User: The target is the Lj965 prophage protein from Leuconostoc.

Target sequence: MSNQQLFTQLKQLAKLVEGNSVTVPAFSKESRTLLKDKATRNSKFDLIINKKGHRNKDIFSLVIMSSNYPDKIMMRLDYSGSSHKGVETPHVHIFDEQHDFGSKAISLQNLSSIMINQYMDALTWFLKENSVDMSGVQIQETIV

Starting minibinder: MKLSDLSEEDKEYIRRLFRNMRGGDVDDAFDAFLILYGNYYDDDDDDDELYEYFRELKREVDEEIERERRQ

Folding the sequences together gives this model.
Amino acid sequence: MSNQQLFTQLKQLAKLVEGNSVTVPAFSKESRTLLKDKATRNSKFDLIINKKGHRNKDIFSLVIMSSNYPDKIMMRLDYSGSSHKGVETPHVHIFDEQHDFGSKAISLQNLSSIMINQYMDALTWFLKENSVDMSGVQIQETIV
Amino acid sequence: MKLSDLSEEDKEYIRRLFRNMRGGDVDDAFDAFLILYGNYYDDDDDDDELYEYFRELKREVDEEIERERRQ
Repeated sequence: MSNQQLFTQLKQLAKLVEGNSVTVPAFSKESRTLLKDKATRNSKFDLIINKKGHRNKDIFSLVIMSSNYPDKIMMRLDYSGSSHKGVETPHVHIFDEQHDFGSKAISLQNLSSIMINQYMDALTWFLKENSVDMSGVQIQETIV
Repeated sequence: MKLSDLSEEDKEYIRRLFRNMRGGDVDDAFDAFLILYGNYYDDDDDDDELYEYFRELKREVDEEIERERRQ
């Protein structure tokens, strides 16, 4: 199976949120949420919501990764932070072969048919784009 | 995270990131690595040496790729 075929397969797998809860972290923190393949439970994915910056304190990024994918990271959405080669945030890096494994940024608005006005719109898009079943899922914001 | 914390496996993964990204910059690879390992720094961590290592490694990989294309 080619790397591109594997990426597409993993992206399209229906996924459940372990515990039916996604936590948006406090400033300068991150959260990790386990996602599981709905049908087989054999594939595991991590959803990472990251507000920790290493050189840019305005970072707000969403990442999905899989241990079954050789490059591990499948997609990153940068909601805020620096522009990437002239593409302003919010933008998306896709880690498949067609997008040079994350080296290209695509404006989120060019990918979303729905207007993105706040981070919750971007998070919702990101989860649905990666086939996450949102039925019964609570998104919890951390205040402190 | 310090440069001395990197295993040889970590270094090989970083090289693979750079080879696969094909023109991505150091910041993209550095962010991806830190996210993957769950060891994100706060403002008090000293990451300058690690970041410079990533810069040097990217230069090396870019040169390798360029040489391969000229063969």

All structures and binding outcomes here are computational estimates, and none has been measured.

The first candidate carries Y13H, in the binder's first helix. It would impair recognition of the target: true?

Expert: True, recognition is predicted to suffer. Histidine is smaller and more polar than tyrosine, but neither design can be placed reliably on the target, so no contact explains the drop. The starting design stays.

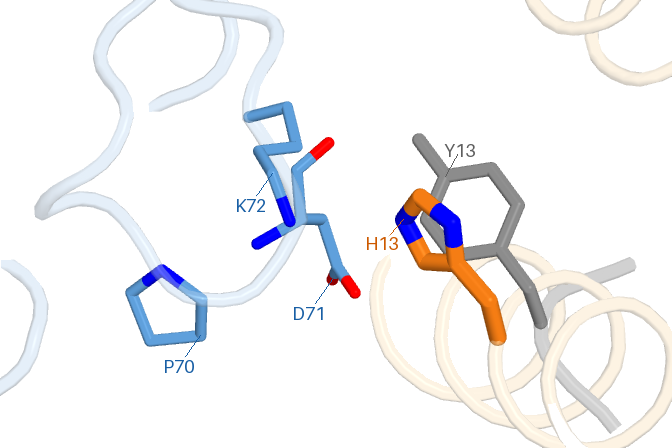
Y13H near target P70, D71 and K72, with the old side chain gray, the new one orange and target residues blue. Dashes in these pictures mark polar contacts in a single prediction; the description keeps to bonds found in a majority of the models.

User: What is your best estimate for N20E, in the same helix: does it strengthen, weaken or preserve binding?

Expert: Weakens, by this estimate. A neutral amide becomes a longer, negatively charged side chain. With the binding position uncertain before and after, the cause is unclear, and the substitution is dropped.

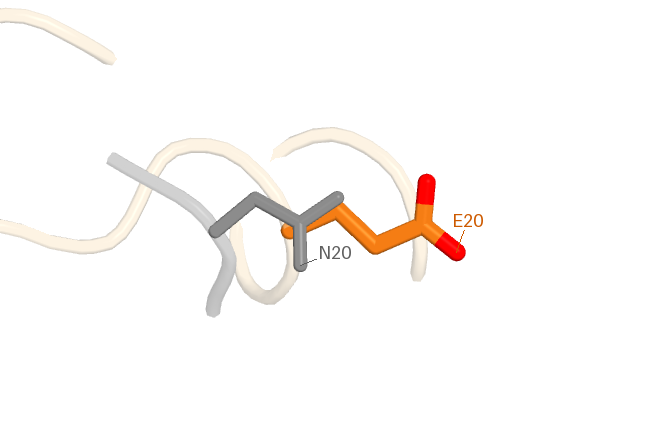
N20E, with the old binder laid onto the new pose and no target residue close enough to draw.

User: Would R16L, also in the first helix, be a gain or a loss?

Expert: Neither one, as predicted. Trading a positive charge for a hydrophobic side chain still leaves the binder without a well-defined place on the target. The start remains the best design so far.

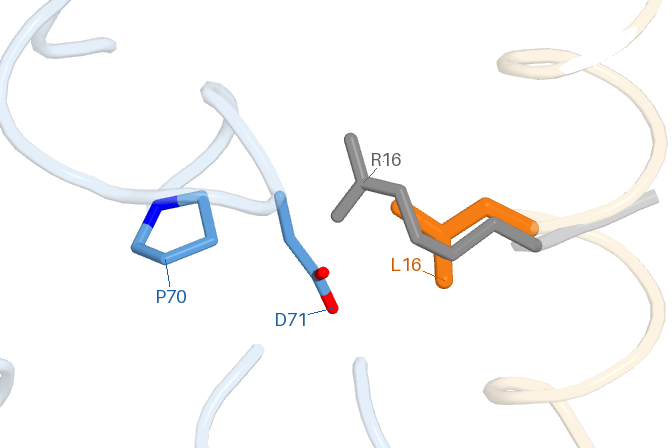
R16L with target P70 and D71.

User: Does N39D, in the loop after the second helix, leave binding unchanged?

Expert: Yes, predicted binding is about the same. Aspartate keeps asparagine's shape and adds a negative charge, but the complex remains too uncertain to assign contacts. The binder keeps N39.

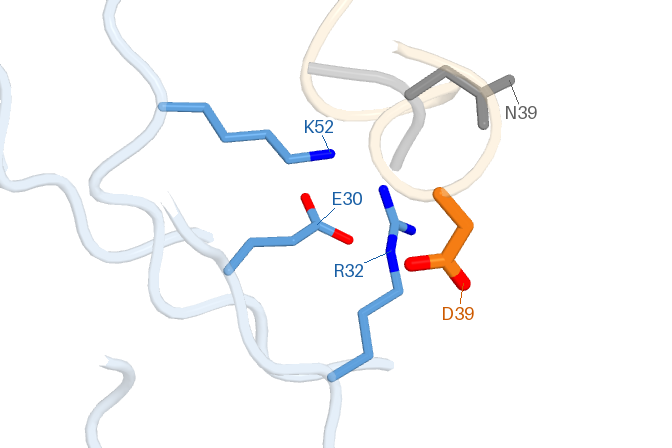
N39D with target E30, R32 and K52, the old binder laid onto the new pose.

User: Gain, loss or no change from L36A, in the second helix?

Expert: A predicted gain. The binder now settles into a credible position, with A36 against target M65 and I73 and its backbone hydrogen-bonded to target R32. Leucine may be too bulky here, whereas alanine's methyl group could let the helix approach this hydrophobic patch. This becomes the best design so far.

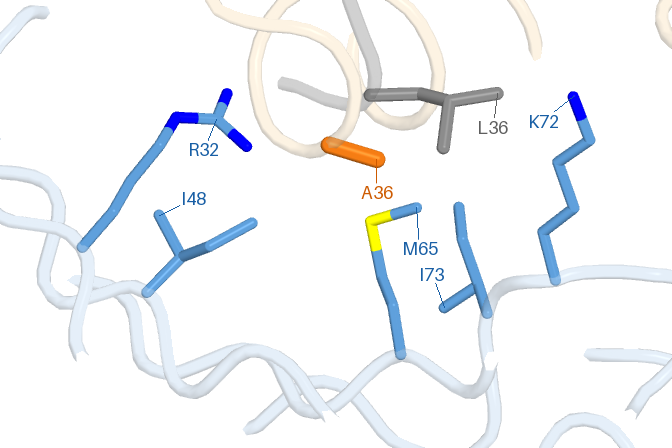
L36A with target R32, I48, M65, K72 and I73.

User: Are D27E in the second helix and Y51E in the third, taken together, harmful or helpful to the complex?

Expert: Helpful, by the prediction, and both are carried forward. Binder Y51 rests against target R55, and E51 replaces that contact with a salt bridge. Binder position 27 has no consistent partner with either side chain.

Elsewhere, the backbone of binder R22 gains a hydrogen bond to target S103, and binder I35 meets target I73. The binder loses the hydrogen bonds from D28 to target H84 and from A36 to target R32, along with D47's salt bridge to target R55. The new charge pairing may contribute, but neither substitution is tested alone.

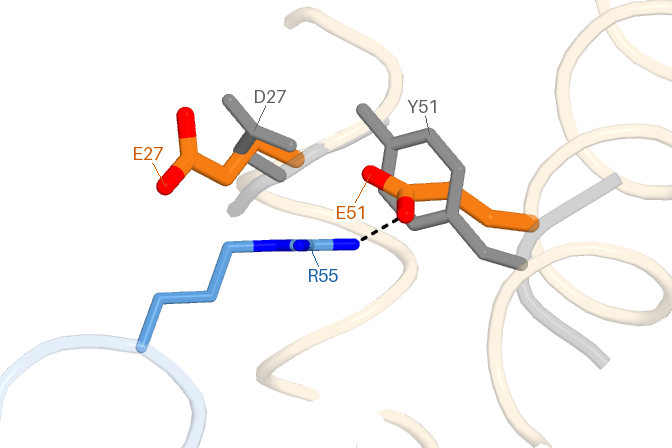
Y51E and D27E, with target R55.

User: On this new background, N20E would impair recognition. True?

Expert: True, and the predicted loss is large. Binder N20 hydrogen-bonds to target D71 and lies against target F101, while the candidate has no reliable placement at all. Glutamate lacks the amide's hydrogen-bond donor and would bring a negative charge up to an aspartate, which plausibly explains the damage. N20 stays.

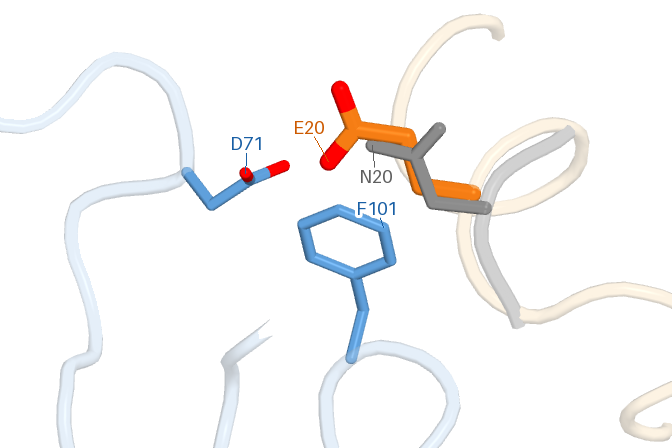
N20E with target D71 and F101, the variant laid onto the earlier design's pose.

User: By your best estimate, does Y13D strengthen, weaken or preserve binding?

Expert: Weakens it sharply, by this estimate. Binder Y13 lies along target D71 and K72 and hydrogen-bonds to the backbone of D71. With aspartate, the modelled complex becomes uncertain. The short acid probably cannot supply tyrosine's reach or ring surface, and target D71 may repel it. Y13 is retained.

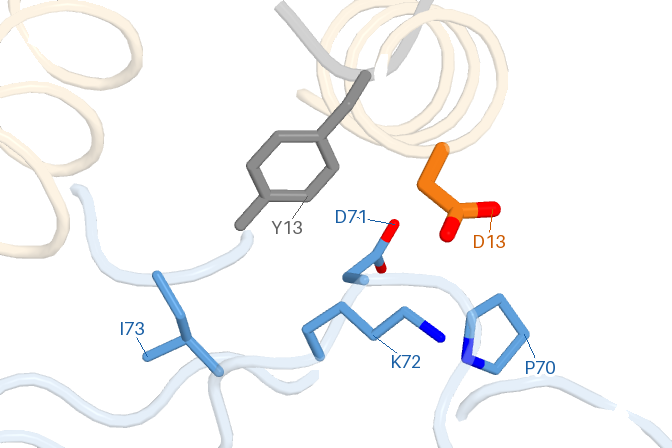
Y13D with target P70, D71, K72 and I73.

User: Would L34F with A36K, both in the second helix, be a gain or a loss?

Expert: A large predicted loss. Binder L34 touches target H54 and binder A36 touches target K72, but the candidate loses its defined position. A long, positive lysine beside target K72 could be crowded and repelled, or phenylalanine could fit poorly. The effects cannot be separated, and neither substitution is kept.

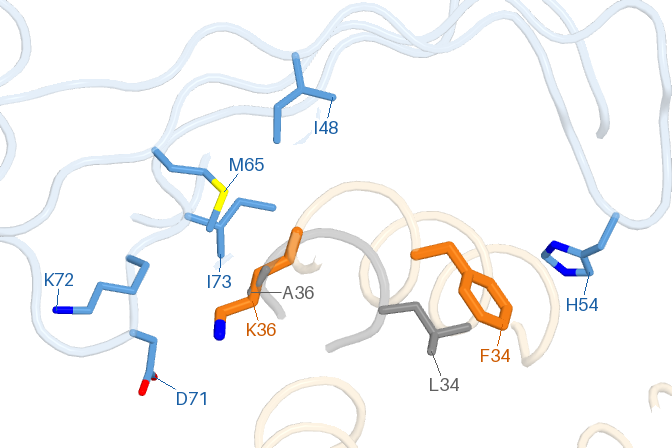
A36K and L34F with target I48, H54, M65, D71, K72 and I73.

User: Does D28E in the second helix, together with N39F in the following loop, leave binding unchanged?

Expert: No, predicted binding goes far down. Binder D28 forms a salt bridge with target K85, while binder N39 has no lasting contact. After the substitutions, no dependable arrangement emerges. Glutamate's extra length might upset the bridge, or phenylalanine might disturb the loop, so either could be responsible. Both are discarded.

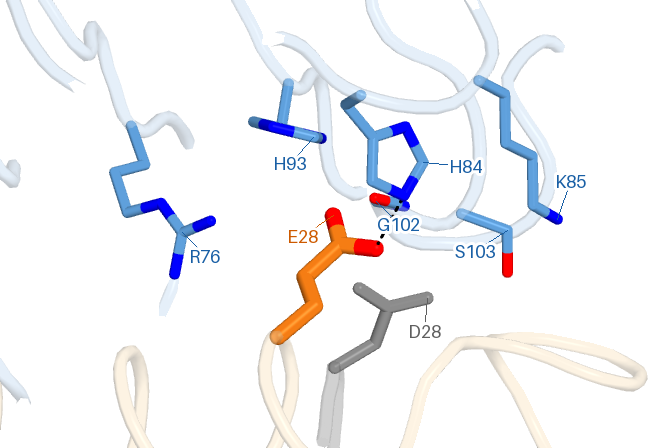
D28E with nearby target residues, including R76, H84, K85 and S103.

User: Gain, loss or no change from D48W, in the third helix?

Expert: Essentially no change is predicted. Neither side chain holds a steady contact with the target, so tryptophan's large ring apparently goes unused. Binder Y40 takes over from its neighbor Y41 against target K52, with no net benefit. The best design so far keeps D48.

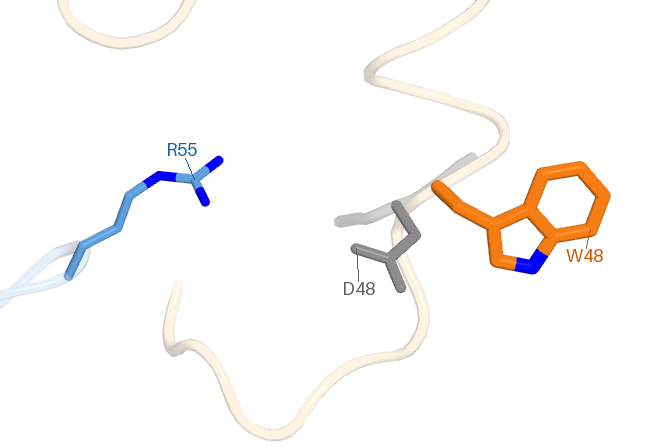
D48W with target R55.

User: Is G23H, in the loop between the first two helices, harmful or helpful?

Expert: Helpful, as modelled. The backbone of binder G23 hydrogen-bonds to target K85, whereas H23 makes its backbone bond to target D100 and also nestles against that residue. Binder R22 shifts its backbone bond from target S103 to D100, binder D28 meets target S103, and binder I35 reaches target R76. Replacing flexible glycine may steady the loop in a shape that suits target D100. G23H is carried forward.

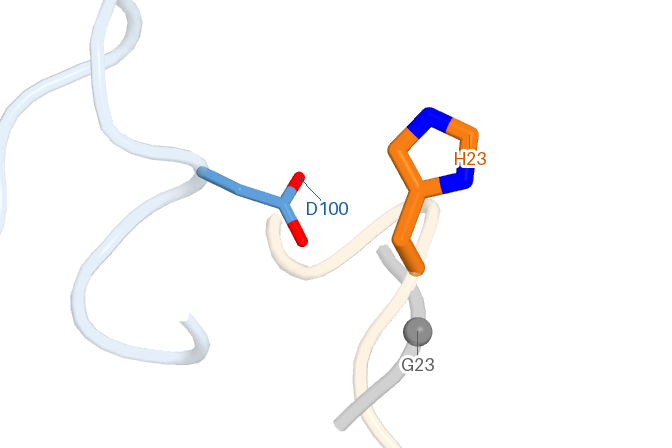
G23H with target D100.

User: Y41P, in the loop after the second helix, would impair recognition. True?

Expert: Not true; recognition is expected to improve. Binder Y41 leans on target N50 and K52, while P41 sits against target H54. Proline restricts the backbone and may hold the loop in a useful conformation, though the exchange of contacts alone does not explain the gain. Y41P joins the best design so far.

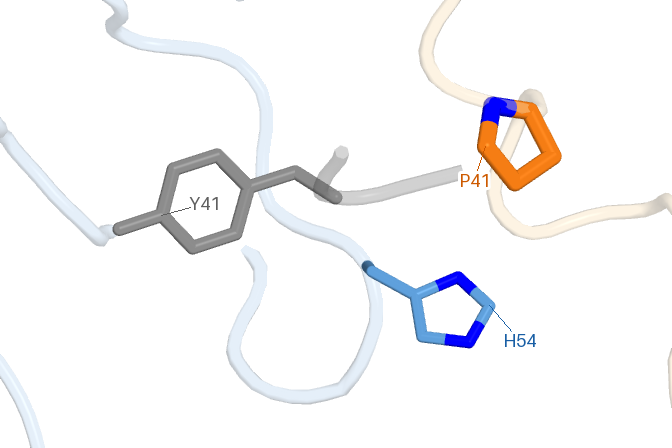
Y41P with target H54, the old binder laid onto the new pose.

User: What is your best estimate for R16L on this background: stronger, weaker or preserved binding?

Expert: Stronger, by this estimate, so it is kept. Binder R16 touches target P70 and forms a salt bridge with target D71, and L16 retains only the proline contact. Binder G24 gains a backbone hydrogen bond to target D100, and binder Y40 meets target S61. Meanwhile, binder M21 leaves target S103, and binder F30 and L34 leave target H54.

Leucine may suit proline's nonpolar ring well enough to outweigh the salt bridge. Its neutral result in the starting design suggests that it helps only once the rest of the interface is in place.

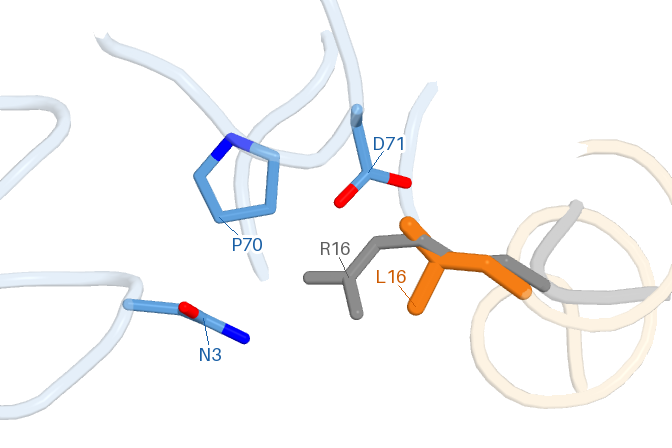
R16L with target N3, P70 and D71.

User: Would A32N, in the second helix, be a gain or a loss?

Expert: A predicted loss. Binder A32 only grazes target I73 and F95, and N32 presses against them more fully. However, binder G24 loses its bond to target D100, binder D28 parts from target S103, and binder Y40 from target N50. A larger, polar amide probably suits this hydrophobic spot poorly and nudges the binder outward. A32 stays.

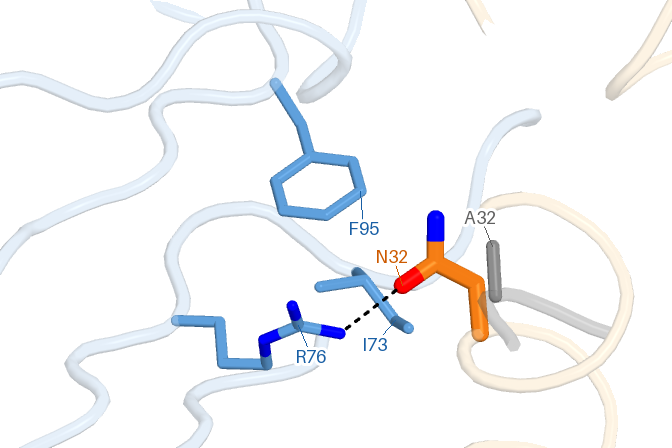
A32N with target I73, R76 and F95.

User: Does Y13R leave binding unchanged?

Expert: No, computed binding falls steeply. Binder Y13's fit against target D71 and K72 gives way to a complex with no trustworthy arrangement, even though arginine could in principle pair with D71. Since histidine, aspartate and arginine all fare worse, the position seems to depend on tyrosine's particular ring and hydroxyl. Y13 stays.

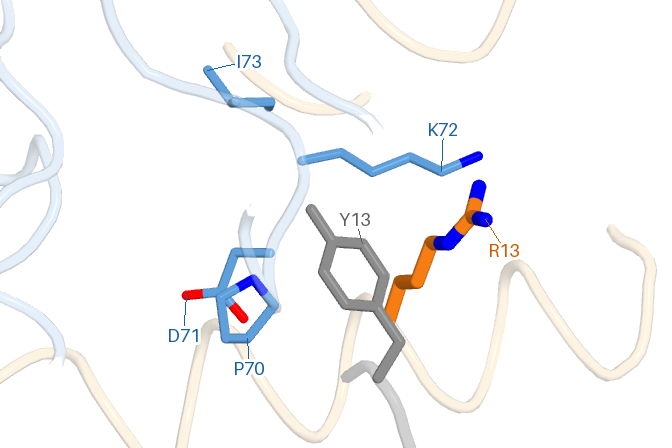
Y13R with target P70, D71, K72 and I73.

User: Gain, loss or no change from D47L, in the loop before the third helix?

Expert: No real change is predicted. Binder D47 has no stable partner in the best design so far, while L47 lies against target H54 and R55. Binder M21 and A36 gain contacts with target S103 and M65, respectively, and binder I35 gains a backbone hydrogen bond to target R32. In exchange, binder G24 loses its bond to target D100, and binder Y40 loses its packing against target N50 and S61. These shifts may cancel out, and D47L is not adopted.

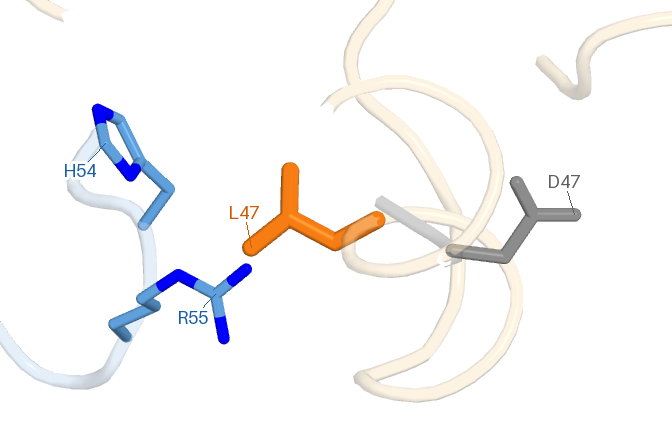
D47L with target H54 and R55.

User: Is D44S, in the same loop, harmful or helpful?

Expert: Neither; the prediction is roughly neutral. Binder D44 just brushes target H54, and S44 makes no persistent contact, so little seems to depend on this side chain. Binder D43 picks up a contact with target R55, but the best design so far is unchanged.

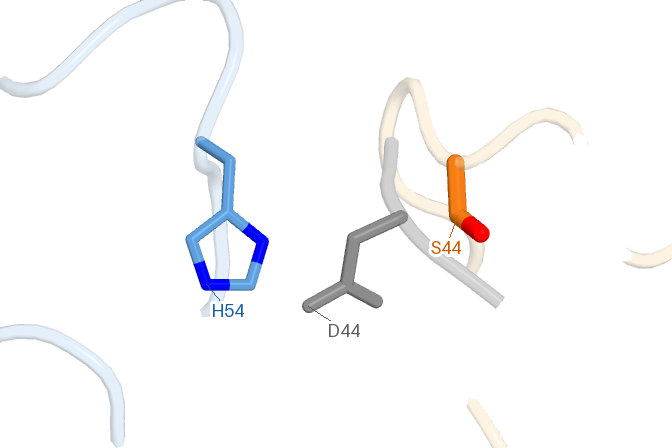
D44S with target H54.

User: Which design is best overall, and what does this target want from a binder?

Expert: The best design carries R16L, G23H, D27E, L36A, Y41P and Y51E. It is predicted to bind far better than the start, with a confidently modelled interface.

Final sequence: MKLSDLSEEDKEYIRLLFRNMRHGDVEDAFDAFLIAYGNYPDDDDDDDELEEYFRELKREVDEEIERERRQ

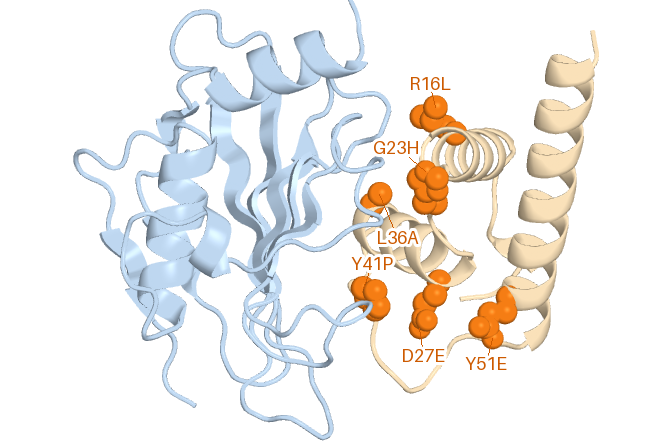
The whole final complex, with the target pale blue, the binder pale orange and side chains that differ from the start as orange spheres.

In the binder's first helix, the predictions favor tyrosine at 13 against target D71 and K72, nonpolar leucine at 16 against target P70, and a neutral amide at 20 for target D71 and F101. In the following loop, binder M21 rests on target F101, and histidine at 23 is favored, with the backbone of binder residues 22 to 24 hydrogen-bonding to target D100.

In the second helix, binder D28 pairs with target K85, hydrophobic binder I35 covers target V63 and I73, and small alanines are preferred at 32 and 36. The next loop favors proline at 41, with hydrogen bonds from binder Y40 to target S61 and from binder D43 to target H54. The binder's glutamates at 27 and 51 are supported only as a pair.

The predictions argue against replacing binder Y13, placing an acid at 20 or putting a larger polar residue at 32, and against the combinations L34F with A36K and D28E with N39F. The substitutions tried at binder positions 44, 47 and 48 make little predicted difference.